Q: The target is the small subunit of molybdopterin converting factor from Bacillota: MQVEVRVYCGLESFIPGTKFGQAIPVEITENFTGRMLLEKLNIPEKMAFSFMVNGVHKGFDVVLADGDRVSIFPPVGGG

The starting design is an 86-residue minibinder: SDERADEPHYQSLVRSLWSFEESEVDDVVQDVVDYFLAAAGGDRALTRRILSRFMEVLKEHRDDPENAGKVAAALRSAQRHYDALQ

Modelled complex:
């Protein structure tokens, strides 16, 4: 099973070998949560301000399904 | 005036688009609109204002020969979303 992940605004720096702007295919298993996805991608939970599955905001306990599209945005900037 | 000008990261979001392939622009703009809607707390009128500002920043790059195709595609997609938020 796979999900398609897009990361934005510099989050690609956590994912070695990934170019910014790529749809990243990620292998998942049954009962695979958003939290497990962030761990697999080395993205700290604090850096996932907007976590969307198929265009809908979800908490990190959401269970991902085959073919899901996941989009992750970092916290709004500030100085 | 833009008392919240640094909240949506307009310039950072536009720069992020330059790394996407032109074929990915519709998906990326959809994600950006959803991000704006979340940042606006679901307020459609505020989302439209934020999206309008994003489109203004995109237009600053419309004469960039390297990115003109992406800018045009992004503006068309953003306009469709803007109209749908009414």
């Amino acid at each position: 099973m796979q999900v398609e992940v897009r990361v934005y605004c510099g989050l690609e720096s956590f994912i070695p070998g990934t170019k910014f702007g790529q749809a990243i295919p990620v292998e998942i298993t049954e009962n695979f949560t958003g939290r497990m996805l962030l761990e697999k991608l080395n993205i700290p939970e604090k850096m996932a301000f907007s976590f969307m599955v198929n265009g809908v905001h979800k908490g990190f306990d959401v269970v991902l399904a085959d073919g899901d599209r996941v989009s992750i945005f970092p916290p709004v900037g500030g100085g | 005036s833009d008392e919240r000008a640094d909240e949506p990261h307009y310039q950072s979001l536009v720069r992020s688009l330059w790394s996407f392939e032109e074929s990915e622009v519709d998906d990326v703009v959809q994600d950006v609109v959803d991000y704006f809607l979340a940042a606006a707390g679901g307020d459609r009128a505020l989302t439209r204002r934020i999206l309008s500002r994003f489109m203004e920043v995109l237009k600053e790059h419309r004469d960039d020969p390297e990115n003109a195709g992406k800018v045009a595609a992004a503006l068309r997609s953003a306009q469709r979303h803007y109209d749908a938020l009414q």

How does it sit on the target?

A: All structures and binding effects here are computed rather than measured. On the binder's first helix, His9 meets target Val76, Leu13 lies against target Cys9 and Phe73, and Ser16 touches target Phe20. The binder's own Phe20, in a loop, rests on target Tyr8 and Gly21. On the second helix, Glu24 pairs with target Arg6, Asp31 hydrogen-bonds to target Tyr8 and Ser71, and Val32, Asp34 and Tyr35 together cover target Phe49, Met52, Phe73 and Val76.

Q: What does L13Y, on the first helix, do in the opening round?

A: Predicted binding is weaker. Leucine sits against target Cys9 and Phe73, and the larger, more polar tyrosine may fit poorly there, though the variant cannot be placed reliably. The start remains the running best.

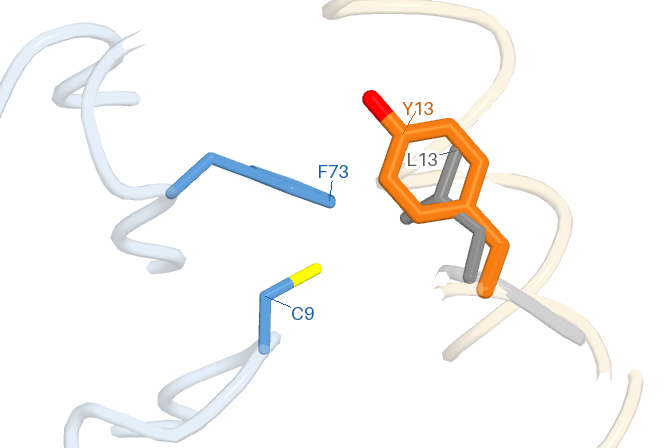
L13Y overlaid on the earlier pose near target Cys9 and Phe73, with the old side chain gray, the new one orange and target residues blue. Throughout, dashed lines are the polar contacts of just the one model drawn; only those that persist from model to model count as bonds in the text.

Q: And S16F, a turn further along?

A: The calculation disfavors it, so serine stays. A bulky ring may lack room where serine meets target Phe20, but there is no dependable pose to confirm that.

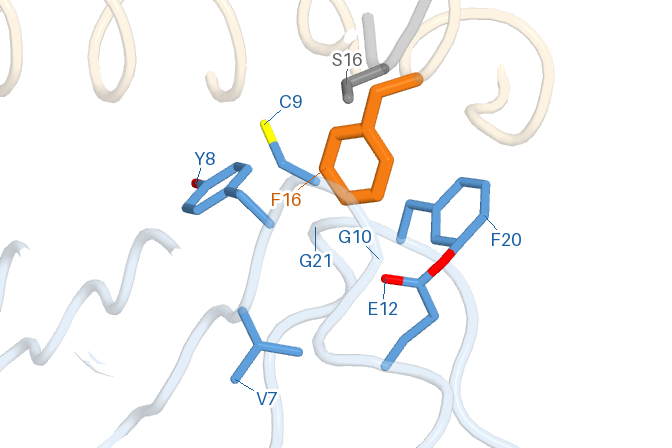
S16F with nearby target residues, including Tyr8, Cys9, Phe20 and Gly21.

Q: What about V28F, on the second helix?

A: Predicted binding is much stronger, and this becomes the running best. Valine only grazes target Arg6 and Tyr8, whereas phenylalanine settles against Tyr8, plausibly filling a gap with an aromatic partner. Binder His9, Asp31 and Ala38 also gain contacts with target Cys9, Met52 and Phe49, respectively.

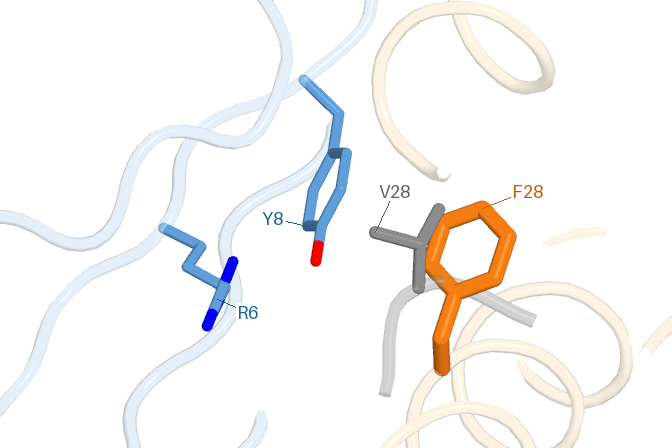
V28F beside target Arg6 and Tyr8.

Q: How does D2L/D34N fare, with one substitution on each of those helices?

A: The pair is expected to enhance affinity and is carried forward. Asn34 keeps aspartate's contact with target Met52 and adds a hydrogen bond to the target's Gly55 backbone, perhaps because an amide can donate one. Position 2 has no consistent contact before or after, but neither substitution is tested alone.

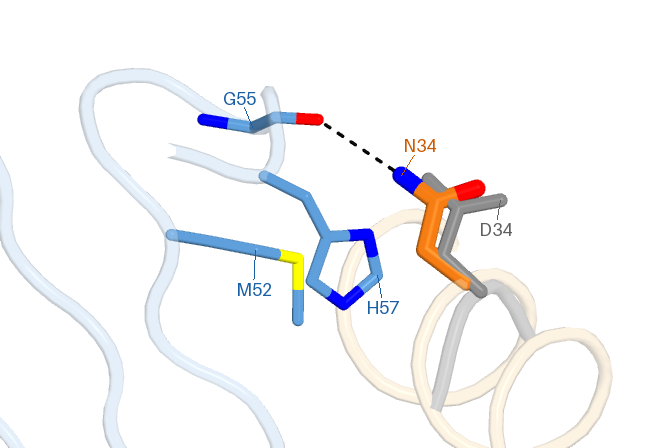
D34N among target Met52, Gly55 and His57.

Q: What happens with S1Q/L13F/D31N?

A: This variant is far less likely to bind, by the model, and is dropped. In the running best, Leu13 touches target Tyr8, Cys9 and Phe73, Asp31 forms a salt bridge with target Arg69, and the terminal Ser1 has no regular partner. Crowding at 13 or the lost charge at 31 could matter, but the new pose is too uncertain to tell.

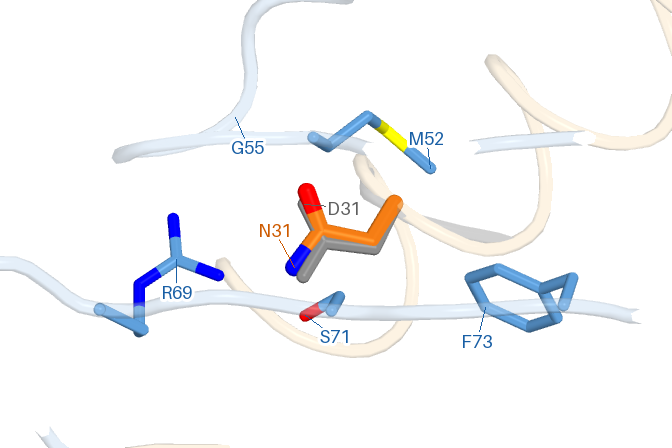
D31N overlaid on the earlier pose, with target Met52, Arg69, Ser71 and Phe73.

Q: And A38L, late in the second helix?

A: Predicted binding is about the same, so alanine stays. Leucine keeps the contact with target Phe49 and reaches target Ser50 and His57, without evident benefit.

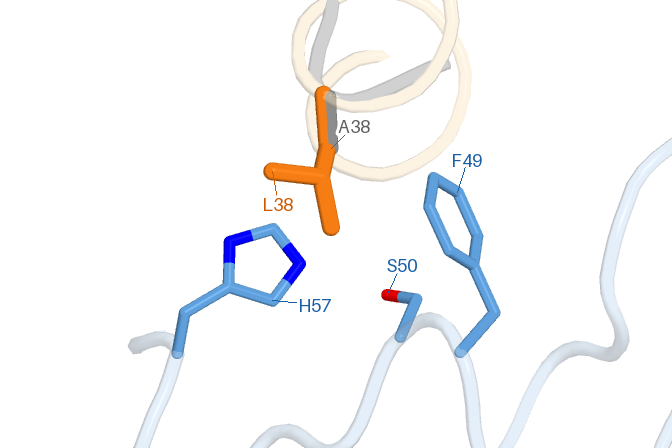
A38L near target Phe49, Ser50 and His57.

Q: What comes of D6M/R15M/F20M, in the first helix and the following loop?

A: The calculation favors the trio, which joins the running best. Met6 lies against target Val76, a nonpolar residue that aspartate only brushes, and Met15 retains arginine's contact with target Phe20. Met20 largely gives up the old ring's contacts with target Arg6 and Tyr8, while binder Leu13 loses target Phe73 and binder Ser16 loses target Phe20. Replacing charges beside hydrophobic residues may outweigh those losses, though the contributions cannot be separated.

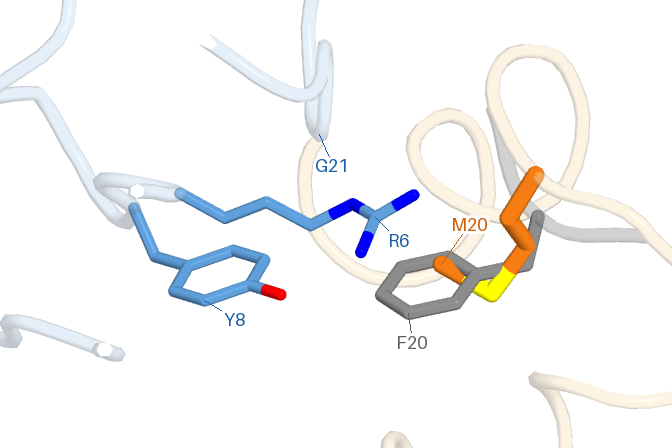
Binder F20M beside target Arg6, Tyr8 and Gly21.

Q: How about S19G/Y35W/S52A, spread over three helices?

A: Expected affinity hardly changes, and the running best stands. Trp35 keeps tyrosine's contacts, including the hydrogen bond to the target's Pro74 backbone, and adds packing against target Cys9 and Pro74. Gly19 loses serine's hydrogen bond to the target's Phe20 backbone, and binder Ser16 loses its bond to target Gly21. Position 52 makes no lasting contact. Gains and losses may cancel.

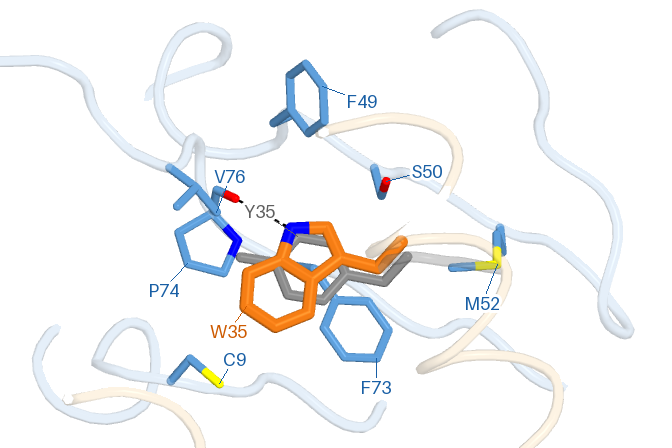
Y35W among target Cys9, Phe49, Phe73, Pro74 and Val76.

Q: What does the round with S1T/A5M/Y35V show?

A: It is expected to reduce affinity and is set aside. Thr1 is off the interface, and Met5 gains contact with target Val76 and Gly77. Val35, however, loses target Phe49, Val76 and the Pro74 hydrogen bond, while binder Asp31 and Val32 lose target Phe73. Valine is probably too short to replace the ring, although it is not tested alone.

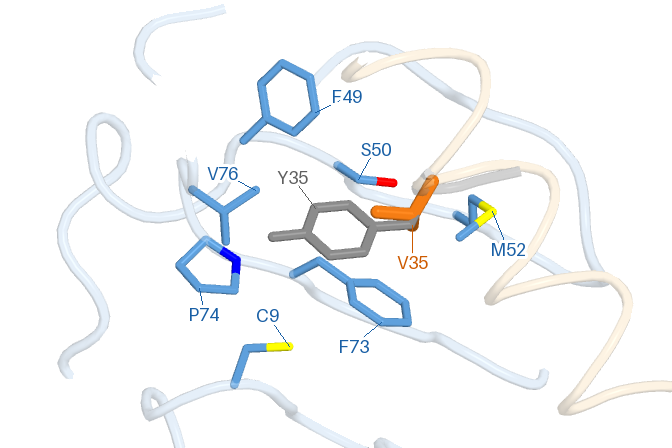
Y35V with target Phe49, Ser50, Phe73, Pro74 and Val76.

Q: And L13F/A39P?

A: Predicted binding is much weaker, so neither is kept. Phe13 adds target Phe73 to leucine's contacts, and Pro39 presses on target Phe49 and Val76, which alanine scarcely reaches. Binder Ala38 loses target Phe49 amid other shifts, but the contacts do not explain so large a drop. Proline may distort the second helix, or phenylalanine may strain the fit.

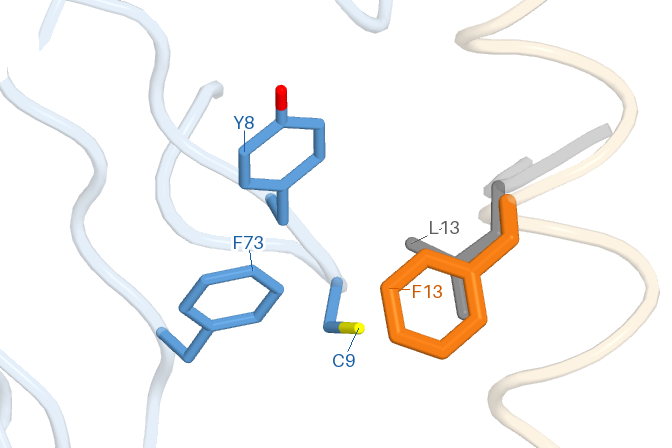
L13F beside target Tyr8, Cys9 and Phe73.

Q: What is the result of S16L/S19T/A38W?

A: By the model, this design is less likely to bind, and it is not retained. Leu16 touches more of the target but cannot make serine's hydrogen bond to the target's Gly21 backbone. Thr19 bonds to target Gly21 instead of Phe20, and Trp38 adds target Ser50, His57 and a bond to the Phe49 backbone. Binder Leu13 and Asp31 lose target Tyr8 and Met52, respectively, suggesting that the added bulk displaces existing contacts.

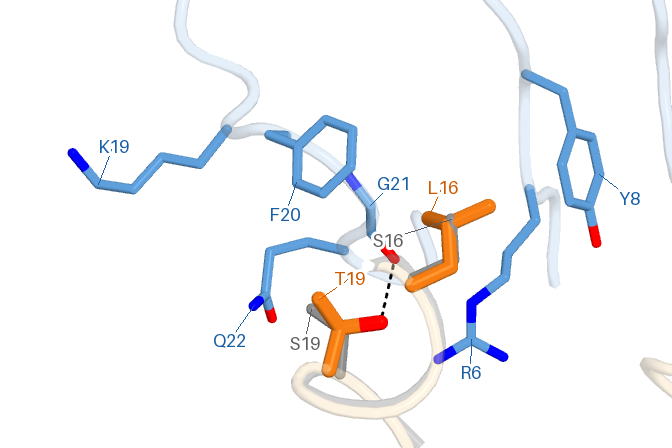
S16L and S19T near target residues including Tyr8, Phe20 and Gly21.

Q: How does E24D, early in the second helix, compare?

A: The calculation rates it about equal, and glutamate stays. The shorter aspartate preserves the salt bridge to target Arg6 and no longer sits close to the like charge of target Glu4, while binder Ser19 loses contact with target Gly21. Either acid seems to serve.

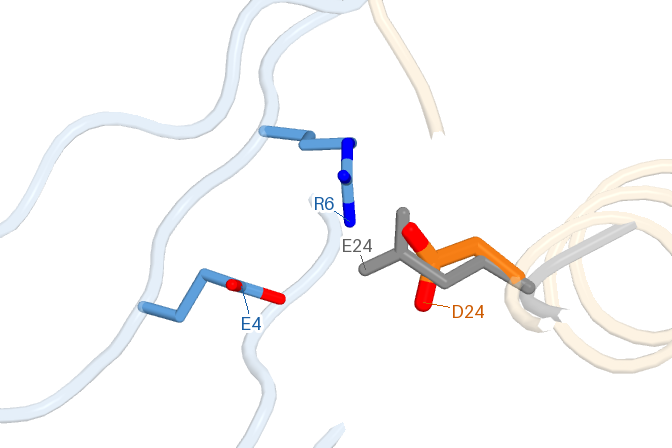
E24D with target Glu4 and Arg6.

Q: What about D27W/N34T, on the same helix?

A: There is little change in predicted binding, so the running best holds. Trp27 trades aspartate's salt bridge with target Arg69 for packing against target Arg6 and Arg69. Thr34 keeps target Met52 but loses the bond to target Gly55. A broad ring against the arginines may offset the lost polar interactions.

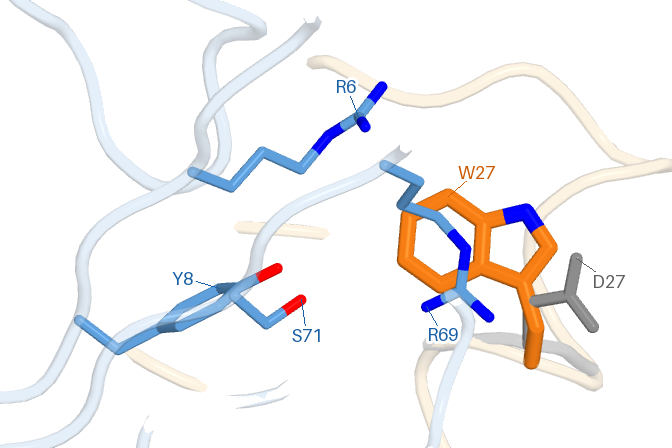
D27W among target Arg6, Tyr8, Arg69 and Ser71.

Q: And M20I, in the binder's loop?

A: It is about as likely to bind, by the model, and methionine remains. Isoleucine rests on target Arg6, which methionine only skims, and binder Ser16 replaces Ser12 against target Phe20. These shifts appear to matter little.

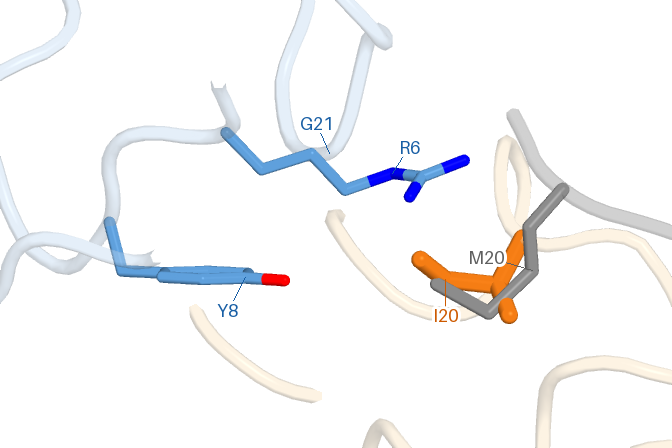
M20I beside target Arg6, Tyr8 and Gly21.

Q: What does introducing a charge with A38D do?

A: Expected affinity is essentially unchanged, so it is not adopted. Aspartate still touches target Phe49 and adds hydrogen bonds to target Ser50 and His57. Those bonds may only repay the cost of taking a charged group out of water.

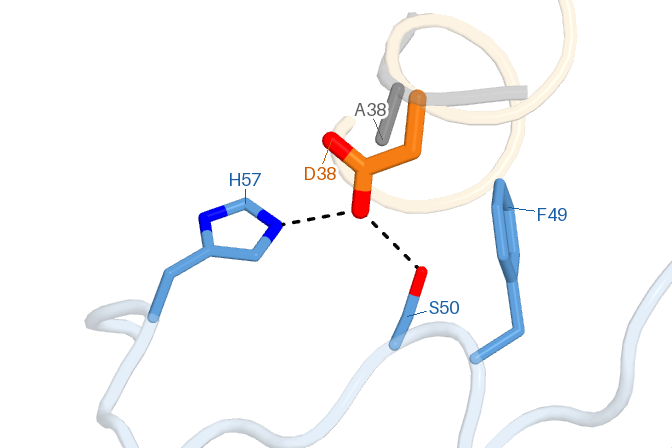
A38D near target Phe49, Ser50 and His57.

Q: How does S1A/L13E turn out?

A: The calculation strongly disfavors it, leaving the running best in place. Position 1 has next to no contact either way. Glu13 keeps target Cys9 but loses Tyr8, and binder Ser16 and Ser19 lose their hold on target Gly21. The likeliest cause is a charge placed where leucine supplies nonpolar packing.

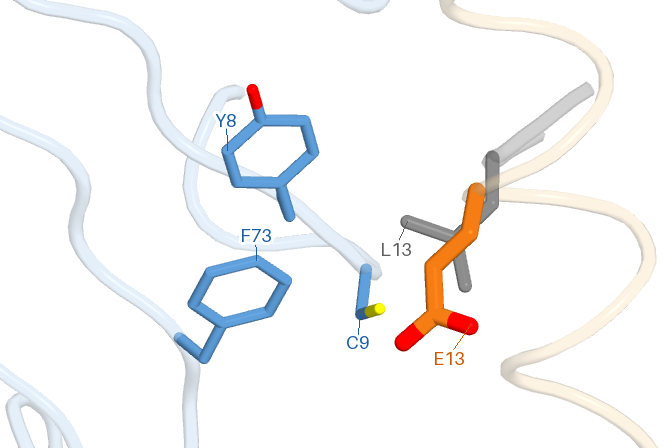
L13E with target Tyr8, Cys9 and Phe73.

Q: What about S19G/Y35W/A38K?

A: Predicted binding stays roughly level, and nothing is carried forward. Trp35 again reaches target Cys9, while the hydrogen bonds from binder positions 16 and 19 disappear. Lys38 adds target His57 and a bond to the target's Phe49 backbone. The outcome resembles the earlier round containing S19G/Y35W, suggesting that lysine adds little.

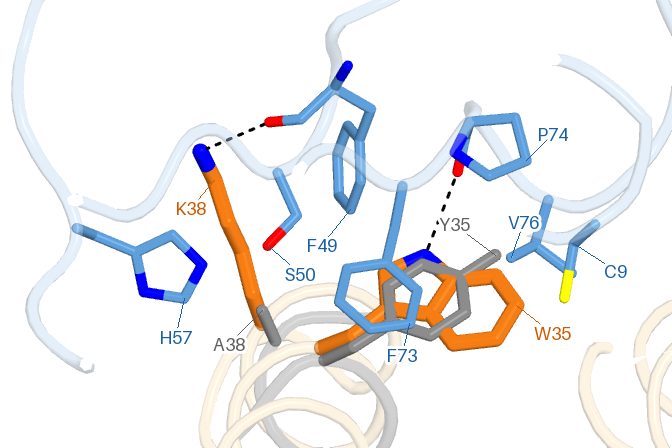
Y35W and A38K among target Cys9, Phe49, His57, Phe73 and Pro74.

Q: And L2F/M6R/D31E?

A: These substitutions are expected to reduce affinity and are not kept. In the running best, Leu2 and Met6 both lie against target Val76; Phe2 loses that contact and Arg6 hardly makes it. Glu31 preserves the links to target Arg69 and Ser71, though binder Val32 loses target Phe73. Lost nonpolar cover on Val76 is a plausible cause, but the longer acid could contribute.

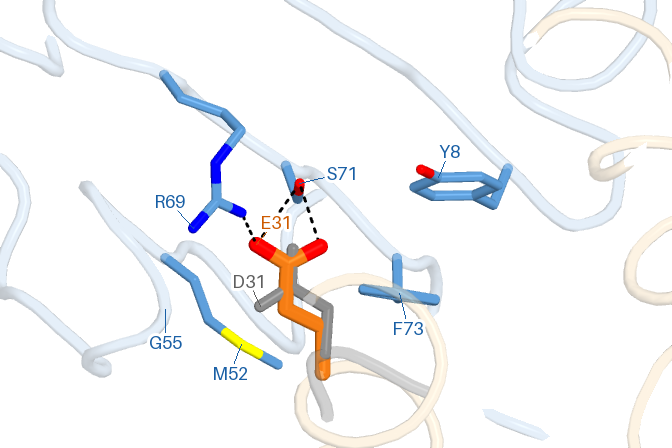
D31E among target Met52, Gly55, Arg69, Ser71 and Phe73.

Q: Which design ranks best overall?

A: The one carrying D2L/D6M/R15M/F20M/V28F/D34N, with a confidently modelled interface and much stronger predicted binding than the start: SLERAMEPHYQSLVMSLWSMEESEVDDFVQDVVNYFLAAAGGDRALTRRILSRFMEVLKEHRDDPENAGKVAAALRSAQRHYDALQ

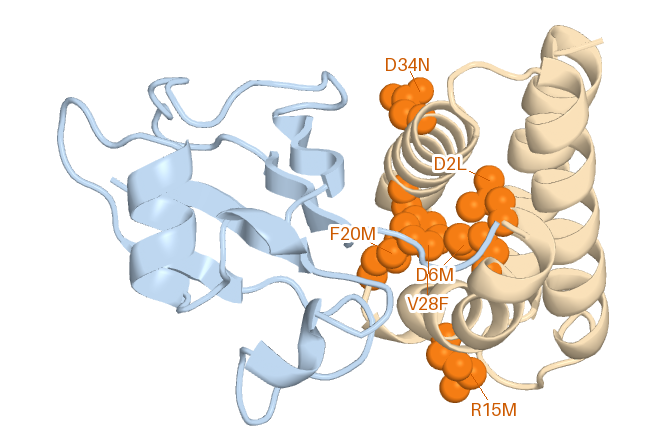
The whole final complex, with the target pale blue, the binder pale orange and side chains that differ from the start as orange spheres.

Q: What does this target want from a binder?

A: The predictions favor nonpolar packing supported by well-placed polar groups. The clearest gain is Phe28 against target Tyr8. They also favor leucine at 13 beside target Tyr8 and Cys9, and a large aromatic, tyrosine or tryptophan, at 35 across target Phe49, Phe73 and Val76. Leu2 and Met6 on target Val76, Met15 on target Phe20, and Asn34 bonding to target Gly55 are supported only as parts of combinations.

The favored design also keeps a small serine at 16 by target Gly21, an acid at 24 for target Arg6, and aspartate at 31 for target Arg69 and Ser71. Binder position 38 accepts varied side chains without predicted gain, and 20 takes methionine or isoleucine. The calculations argue against aromatics or an acid at 13 and bulk at 16, and, less certainly because they come with other substitutions, against a short side chain at 35 or proline at 39.